This walk-through follows a nanobody against a type II toxin-antitoxin system RelE/ParE family toxin from Nitrososphaerota. Residues are numbered sequentially along each chain as shown, not by an antibody numbering scheme.

Target: MNEVKGGLKFMRFFGSLQKSDRFYKEIDSIPETVRDNPQIGDRIQYERIPKCYIAVYGIPNLFRVELSRGWRLVYSLTGKQDQKTIYILEIFDHKDYERRFRY
Starting nanobody: QVQLVESGGGLVQTGGSLRLSCAASGRTSSLAAMGWFRQAPGKEREFVSSINLFGGSTFYANSVKGRFTISRDNAKNTVYLQMNSLKAEDTAVYYCAASRFSLDPPEEEEAYAYWGQGTQVTVSS

A model of the two together, with the target as the first chain:
């Protein structure tokens, strides 16, 4: 059975949202979605992953999910086919994402 | 929404046992971790124990290891805390908490989106 974990930065942002907010509800659906389909996100080419990001999180890969209002959520995927761990690392607005990933 | 209701608290003598229950209701299929925190009078709330519901990993605060056991009943959406060898220092209000994510480490209160109202545990000598 696949397992979804949240990084501290993501969890703090998610916890700051009002539960009645449509954006909260959109993000709240992501854990079940990626648990059921771990490769639903766009794979970020290894060469385009920020090097400090690999050092901080120790990740083998990175996937991106586009959300409403230009936001993006990133996660890493490890483990075996039926025992994957999805680690949701961070969530960014458009400006912060371009700064981190130099788009 | 998810609601959490604790039960099983009460008065017990040192060396005794209690079993706390936390029943989850509402949209429970979205929960991935459940756990227990406690707050003694005049102290900050502290982590006691947790279980990741999909992976089954369990965690315990050092002060309760070997004495407390967390377990779950998926059919009833219920998590239990078996508390043995109780000490006066275990006196507190015990709160159930839940998260949509598996947690490791589990001690940060900010990771838990849902909280119960608490149940009093009093250990008398």
């Amino acid at each position: 059975m696949n397992e979804v974990k949240g990084g501290l930065k993501f969890m703090r942002f998610f916890g700051s949202l009002q539960k009645s907010d449509r954006f909260y509800k959109e993000i709240d659906s992501i854990p079940e979605t990626v648990r059921d389909n771990p490769q639903i996100g766009d794979r970020i080419q290894y060469e385009r992953i920020p090097k400090c990001y690999i050092a901080v999180y120790g990740i083998p890969n990175l996937f991106r999910v586009e959300l409403s209002r230009g936001w993006r959520l990133v996660y890493s995927l490890t483990g075996k086919q039926d025992q994957k761990t999805i680690y949701i690392l961070e969530i960014f607005d458009h400006k912060d994402y371009e700064r981190r990933f130099r788009y | 929404q998810v609601q959490l209701v604790e039960s099983g608290g009460g008065l017990v003598q040192t060396g005794g046992s209690l079993r706390l229950s936390c029943a989850a209701s509402g949209r429970t299929s979205s929960l991935a971790a459940m756990g227990w925190f406690r707050q003694a009078p005049g102290k900050e709330r502290e982590f006691v124990s947790s279980i990741n519901l999909f992976g089954g990993s369990t965690f315990y605060a050092n002060s309760v290891k070997g004495r407390f056991t967390i377990s779950r009943d998926n059919a009833k959406n219920t998590v239990y805390l078996q508390m043995n060898s109780l000490k006066a220092e275990d006196t507190a209000v015990y709160y159930c908490a839940a998260s949509r994510f598996s947690l490791d480490p589990p001690e940060e209160e900010e990771a838990y989106a849902y909280w119960g109202q608490g149940t009093q545990v009093t250990v008398s000598s």

Every structure and every binding effect described here comes from computation; none has been measured in a laboratory.

## Trial 1: S102->Q

Evaluated against the starting design, which is the current lead, S102->Q is predicted to bind more weakly. S102 sits in CDR3. In the lead it hydrogen-bonds to target E3, rests against that residue, and pairs backbone to backbone with target V4. With Q102 the model settles on no reliable placement, so the new contacts can't be read. A likely reason is size: glutamine is much bulkier than serine in a spot where the lead fits closely. S102 stays.

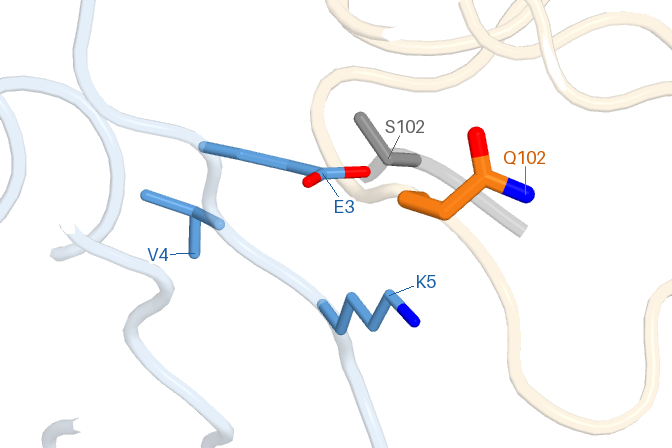
S102->Q beside target residues E3, V4 and K5, with the old side chain in gray, the new one in orange and the target's residues in blue. In every panel, a dashed line is a polar contact in that particular model; a bond that most other predictions lack is treated as absent in the text.

## Trial 2: F54->D

In the F54->D variant, the predicted interaction with the target is weakened. F54, in CDR2, lies against target M1 and R35 in the lead. The variant's pose is too uncertain to show what D54 does instead. Aspartate might seem a good partner for the positive R35, but it is small and charged, and it gives up the broad aromatic surface that phenylalanine offers. That loss probably matters more. The lead keeps F54.

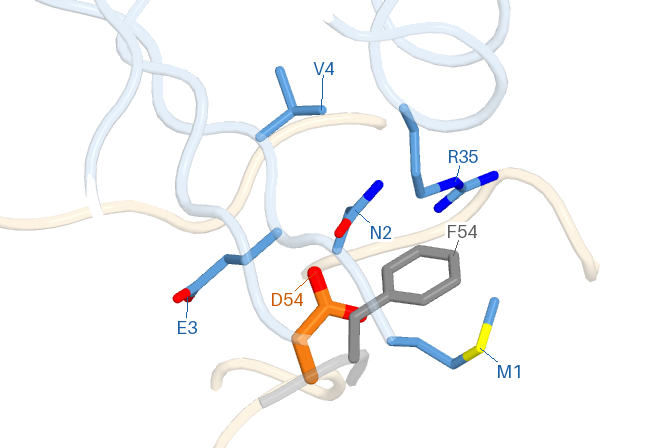
F54->D beside target residues M1, N2, E3, V4 and R35.

## Trial 3: A113->S

Introduced into the binder, A113->S gives a predicted affinity that is improved. Residue 113 is in CDR3, and in the lead its backbone hydrogen-bonds to target K19. S113 keeps that bond and adds another to target Y24. Elsewhere, the backbone of binder G55 gains a hydrogen bond to target E3. Serine's hydroxyl group gives this position a polar side chain that alanine lacks, which plausibly accounts for part of the gain. The swap is carried forward, and the current lead now has S113.

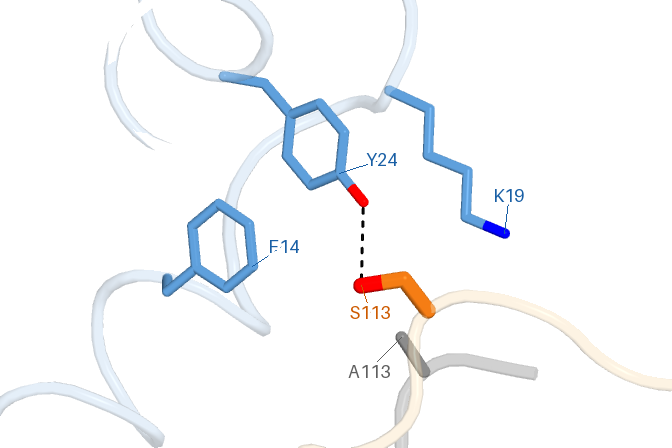
A113->S beside target residues F14, K19 and Y24.

## Trial 4: S99->G

S99->G versus the current lead, on predicted binding: advantage to the lead. S99 is a CDR3 residue with only a marginal contact to target M11, so there is little direct interaction to lose. The model doesn't place the variant confidently, and the contacts therefore don't explain the result. One possibility is that glycine, with no side chain, leaves the loop more flexible and less ready to bind. S99 remains.

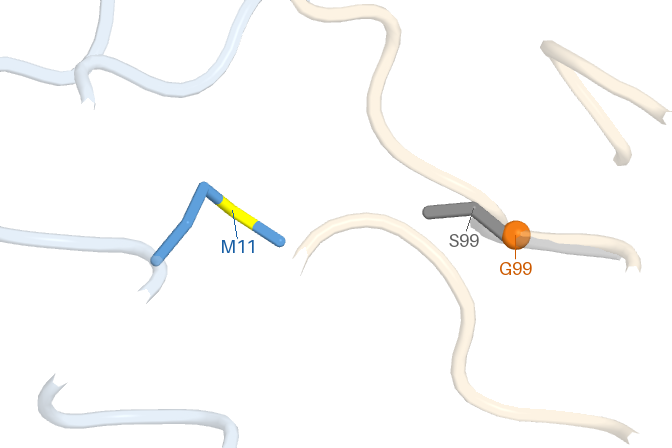
S99->G beside target residue M11.

## Trial 5: F54->G

F54->G makes predicted binding weaker. Position 54 comes up again, this time with the side chain removed altogether. In the lead F54 rests on target R35; G54 has no lasting contact with the target. Some neighbors in CDR1 compensate: R27 forms a salt bridge with target E32 and S29 hydrogen-bonds to it, although S30 loses its packing there. These gains don't make up the difference, which suggests that the aromatic surface itself is valuable. F54 stays in the lead.

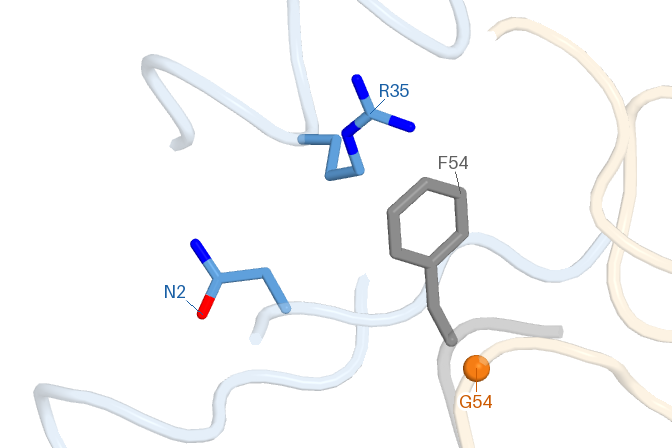
F54->G beside target residues N2 and R35.

## Trial 6: D104->A

If D104->A is introduced, the expected verdict for binding is impairment. D104, in CDR3, forms a salt bridge with target K5 in the lead. Alanine has no charge, so it cannot make that bridge, and this is the likeliest reason for the loss. The model gives no dependable position for A104, so any replacement contacts are unknown. The lead is unchanged.

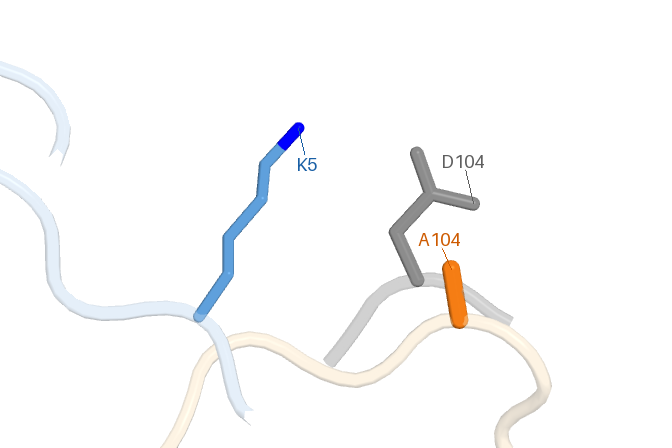
D104->A beside target residue K5.

## Trial 7: F54->E

Evaluated at the same CDR2 position, F54->E is predicted to bind far more weakly than the current lead. The contact at stake is again the packing of F54 on target R35. E54 has a negative charge that could in principle attract R35, yet the model finds no trustworthy arrangement for it. Like aspartate and glycine before it, glutamate lacks an aromatic ring, and that shared loss is the simplest explanation. F54 is retained.

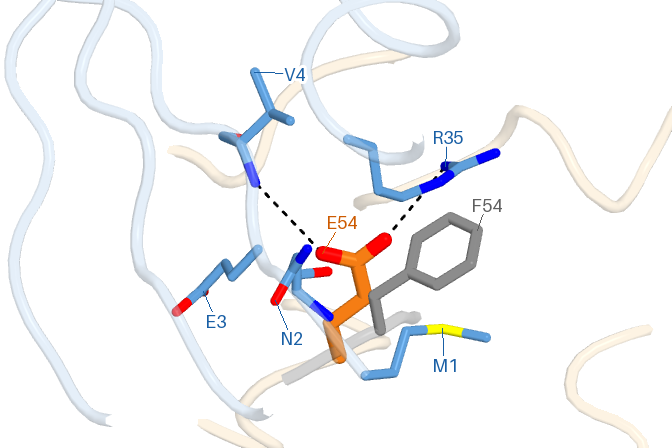
F54->E beside target residues M1, N2, E3, V4 and R35.

## Trial 8: N52->S

In the N52->S variant, the predicted interaction with the target is weakened. N52 is in CDR2 and makes only a glancing contact with target E3. Serine is also polar but shorter, so it may reach E3 less well. That is a tentative reading, since the original contact is slight and the variant's pose is unclear. The lead goes on with N52.

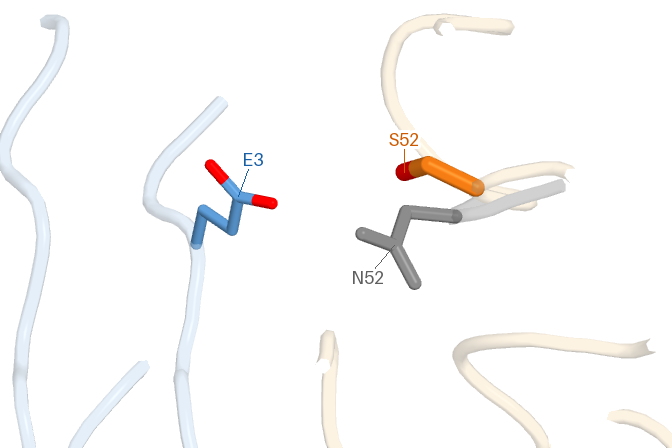
N52->S beside target residue E3.

## Trial 9: D104->L

Introduced into the binder, D104->L gives a predicted affinity that is severely compromised. In the lead, D104 still holds its salt bridge with target K5. Leucine removes the negative charge, as alanine does, and puts a larger greasy side chain near a lysine, a poor chemical match. The structure of the variant is not predicted with confidence, so where L104 goes is an open question. D104 stays.

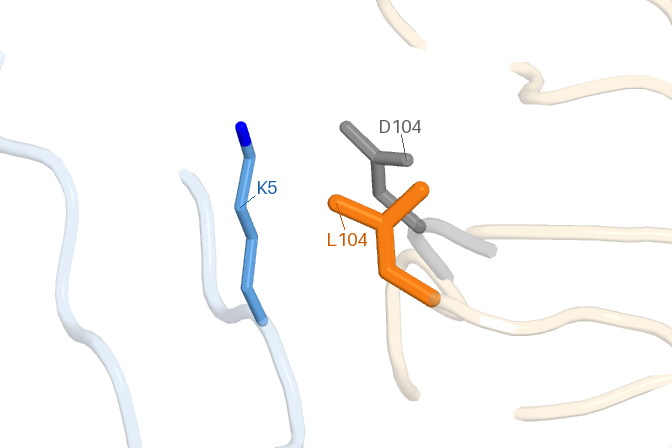
D104->L beside target residue K5.

## Trial 10: A32->G

A32->G versus the current lead, on predicted binding: advantage to the variant. Residue 32 belongs to CDR1, where alanine only grazes target R35. G32 loses even that, making no steady contact of its own. The visible gain is elsewhere: binder R100, in CDR3, now also packs on target P31. Removing a small side chain may give the surroundings room to adjust, but the contacts alone don't establish this. The swap is adopted, so the current lead has G32 and S113.

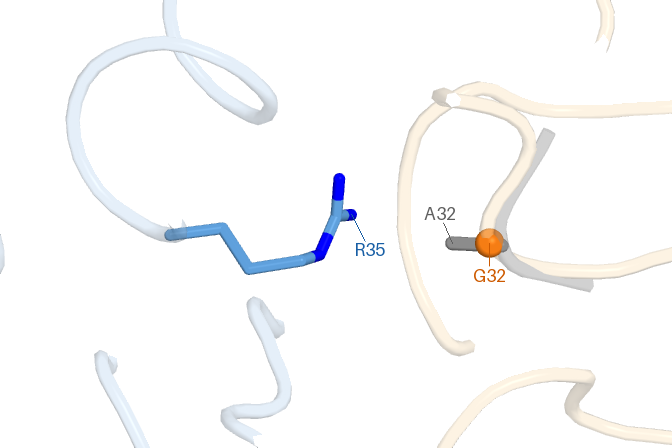
A32->G beside target residue R35.

## Trial 11: R100->D

R100->D makes predicted binding much weaker. In the lead, R100 in CDR3 packs on target D28 and P31 and forms a salt bridge with D28. The swap reverses the charge, so a negative side chain would face a negative target residue. Repulsion in place of attraction is a natural explanation for so large a loss. The model offers no firm pose for D100, and R100 is kept.

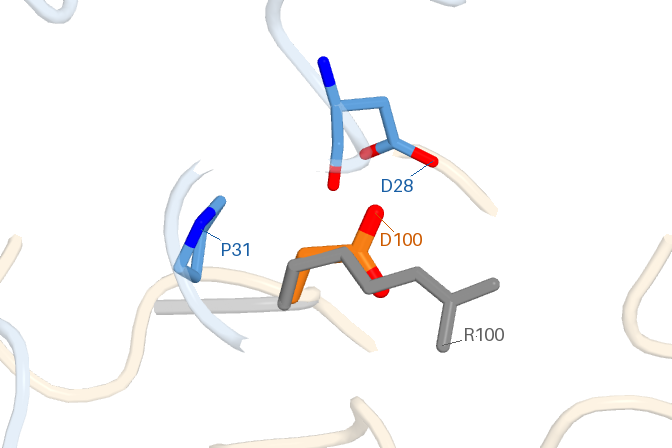
R100->D, laid onto the earlier design's pose, beside target residues D28 and P31.

## Trial 12: E110->D

If E110->D is introduced, the expected verdict for binding is essentially no change. E110 is a CDR3 residue that lightly touches target G15. Aspartate has the same charge on a shorter side chain, and D110 makes no lasting contact. Losing so slight a touch would be expected to cost little, which agrees with the result. With no advantage to gain, the lead keeps E110.

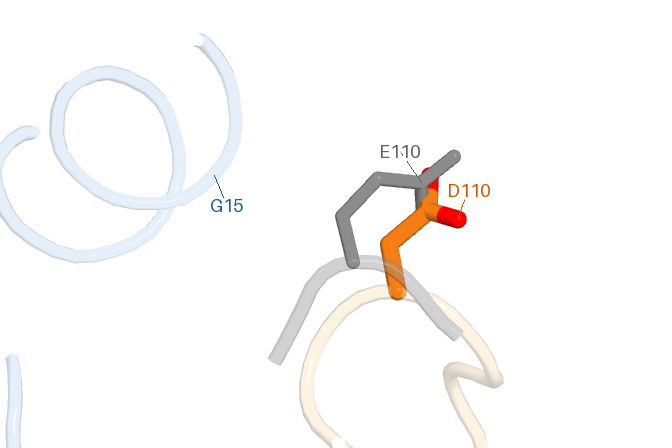
E110->D beside target residue G15.

## Trial 13: S102->L

Evaluated in CDR3, S102->L is predicted to bind far more weakly than the current lead. There, S102 hydrogen-bonds to target E3, packs on E3 and K5, and pairs through its backbone with V4. Leucine is larger, like glutamine in the first trial, and also nonpolar, so its side chain can't form a hydrogen bond with E3. Both differences may contribute. The variant's placement is unresolved, and S102 stays.

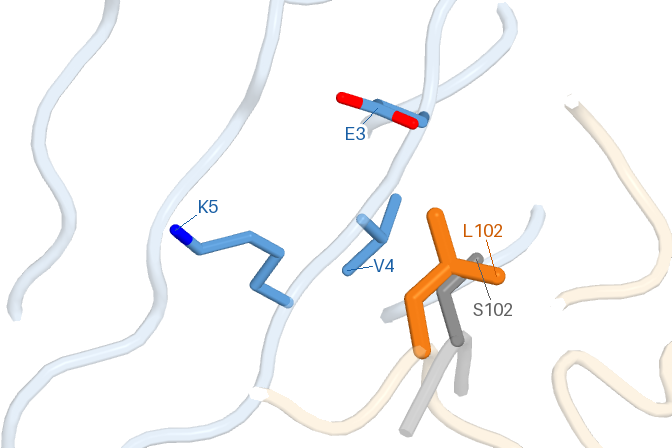
S102->L beside target residues E3, V4 and K5.

## Trial 14: R100->M

In the R100->M variant, the predicted interaction with the target is weakened. This time the pose is readable. M100 still packs on target D28 and P31, adds F14, and hydrogen-bonds to R35 through its own backbone. What disappears is the salt bridge between R100 and D28. Other changes are mixed: S29 gains hydrogen bonds to E32 and R35, while S113 loses its bond to Y24. The missing positive charge is the likeliest cause, since packing is largely preserved. The lead retains R100.

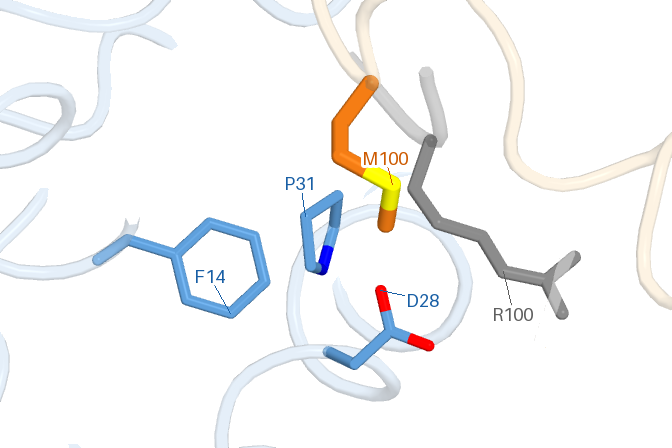
R100->M beside target residues F14, D28 and P31.

## Trial 15: E108->L

Introduced into the binder, E108->L gives a predicted affinity that is greatly improved. E108, in CDR3, has no steady contact with the target. L108 packs on L8, M11 and R12, all on a target helix. There are gains elsewhere too: S30 hydrogen-bonds to E32, R100 adds a salt bridge with E32, and F101 reaches I27, although R100 no longer packs on P31. Trading a charged side chain for a greasy one beside L8 and M11 is a sensible chemical match. The current lead now carries G32, L108 and S113.

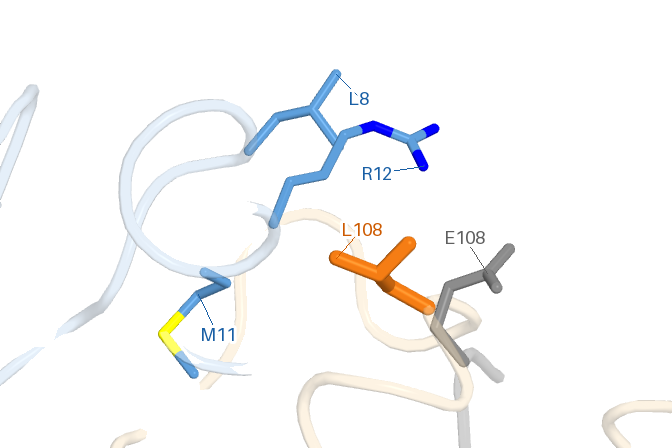
E108->L beside target residues L8, M11 and R12.

## Trial 16: L103->I

L103->I versus the current lead, on predicted binding: close to a tie. L103, in CDR3, packs on target M11. I103 touches M11 and G6 only lightly, while binder N52 gains a hydrogen bond to E3. Leucine and isoleucine are equally greasy and the same size, differing only in shape, so a similar result is unsurprising. The lead stays with L103.

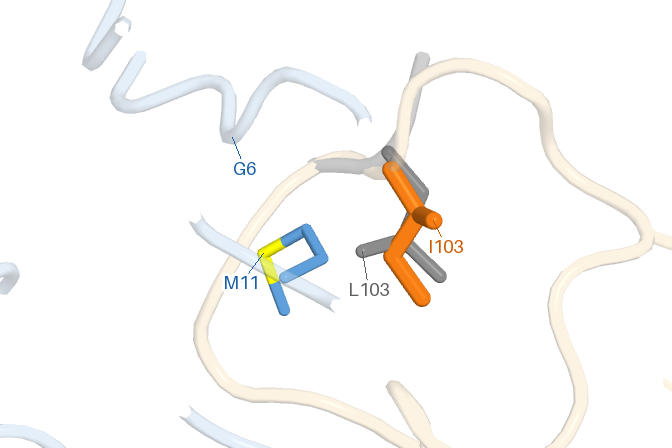
L103->I beside target residues G6 and M11.

## Trial 17: R100->Y

R100->Y makes predicted binding weaker. In the lead, R100 packs on target D28 and forms salt bridges with D28 and E32. Y100 packs on F14, D28 and P31 and hydrogen-bonds to D28, so it is well occupied. R27 even takes up a salt bridge with D28. Still, F101 loses its packing on I27 and I88, and tyrosine can't replace arginine's positive charge. As with aspartate and methionine, the missing charge is the common thread. R100 is kept.

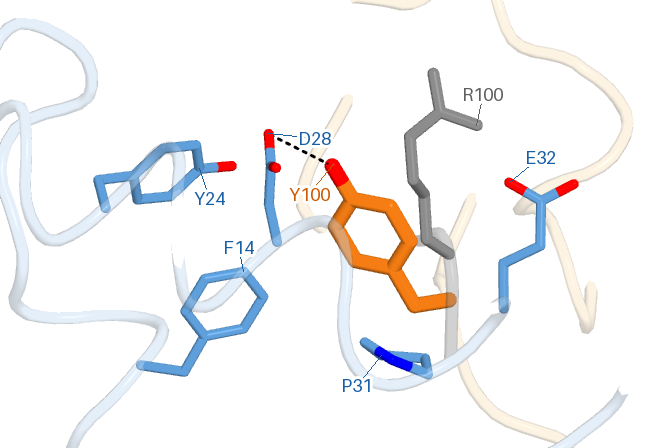
R100->Y beside target residues F14, Y24, D28, P31 and E32.

## Trial 18: D104->L

If D104->L is introduced again, now alongside L108, the expected verdict for binding is still impairment. In this lead D104 does more: it packs on target K5 and Y87, hydrogen-bonds to Y87, and pairs backbone to backbone with G6 and L8. L104 only brushes M11. F54 also loses its packing on R35, and F101 its packing on I27. A greasy side chain is probably a poor substitute for a polar, negative one here. The lead holds on to D104.

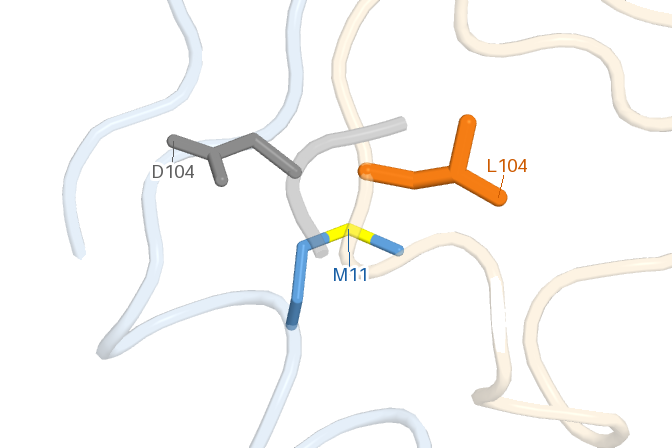
D104->L, with the old binder laid onto the new pose, beside target residue M11.

## Trial 19: F101->L

Evaluated in CDR3, F101->L is predicted to bind far more weakly than the current lead. F101 packs on target V4, F10, M11, F14, I27, P31 and I88. L101 keeps V4, F10, M11 and P31 but loses F14, I27 and I88. Polar contacts to E32 from S30 and R100 vanish as well. Leucine is greasy too, but smaller and without a ring, so it probably fills this pocket less completely. F101 remains.

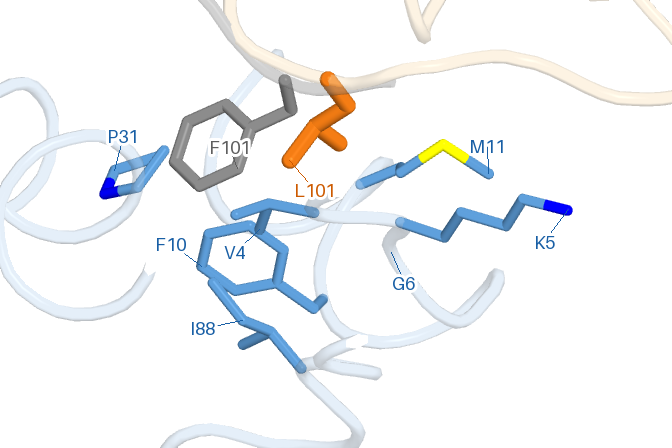
F101->L beside target residues V4, K5, G6, F10, M11, P31 and I88.

## The overall best

The best design is the lead from trial 15, carrying A32->G, E108->L and A113->S. It is predicted to bind far more strongly than the starting nanobody.

Final nanobody: QVQLVESGGGLVQTGGSLRLSCAASGRTSSLGAMGWFRQAPGKEREFVSSINLFGGSTFYANSVKGRFTISRDNAKNTVYLQMNSLKAEDTAVYYCAASRFSLDPPELEEAYSYWGQGTQVTVSS

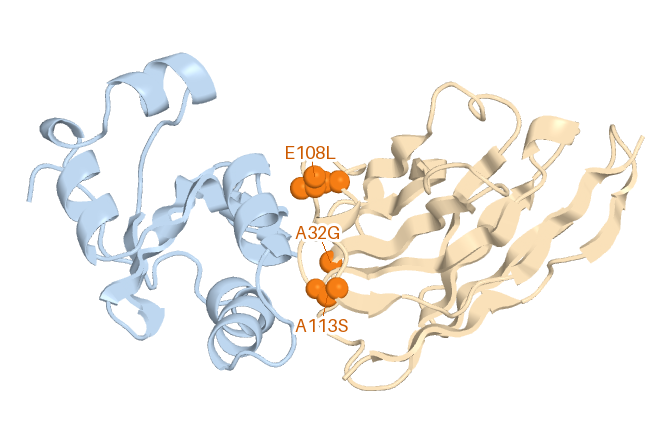
The whole final complex, with the target in pale blue, the binder in pale orange and the side chains that differ from the start as orange spheres.

## What this target wants from a binder

The predictions favor a CDR3 that combines a greasy core with well-placed charges. At the center, position 101 wants a large aromatic side chain among V4, F10, M11, F14, I27, P31 and I88; leucine is too little. Position 108 favors a greasy residue against L8, M11 and R12, though only leucine has been tried there. Position 103 tolerates either leucine or isoleucine.

Around that core, charge matters. Position 100 needs a positive side chain facing D28 and E32: methionine and tyrosine fall short even with good packing, and aspartate does much worse. Position 104 favors a negative one near K5, and both alanine and leucine weaken binding. Position 102 suits small, polar serine beside E3, while larger glutamine and leucine do not. Serine at 113 is favored over alanine, probably helped by its bond to Y24.

In CDR2, position 54 calls for an aromatic surface on R35; glycine, aspartate and glutamate all lose out, so a negative charge is no substitute. In CDR1, glycine at 32 helps for reasons the contacts leave uncertain. The losses at S99 and N52, which barely meet the target, are a reminder that a weak contact doesn't make a residue free to change.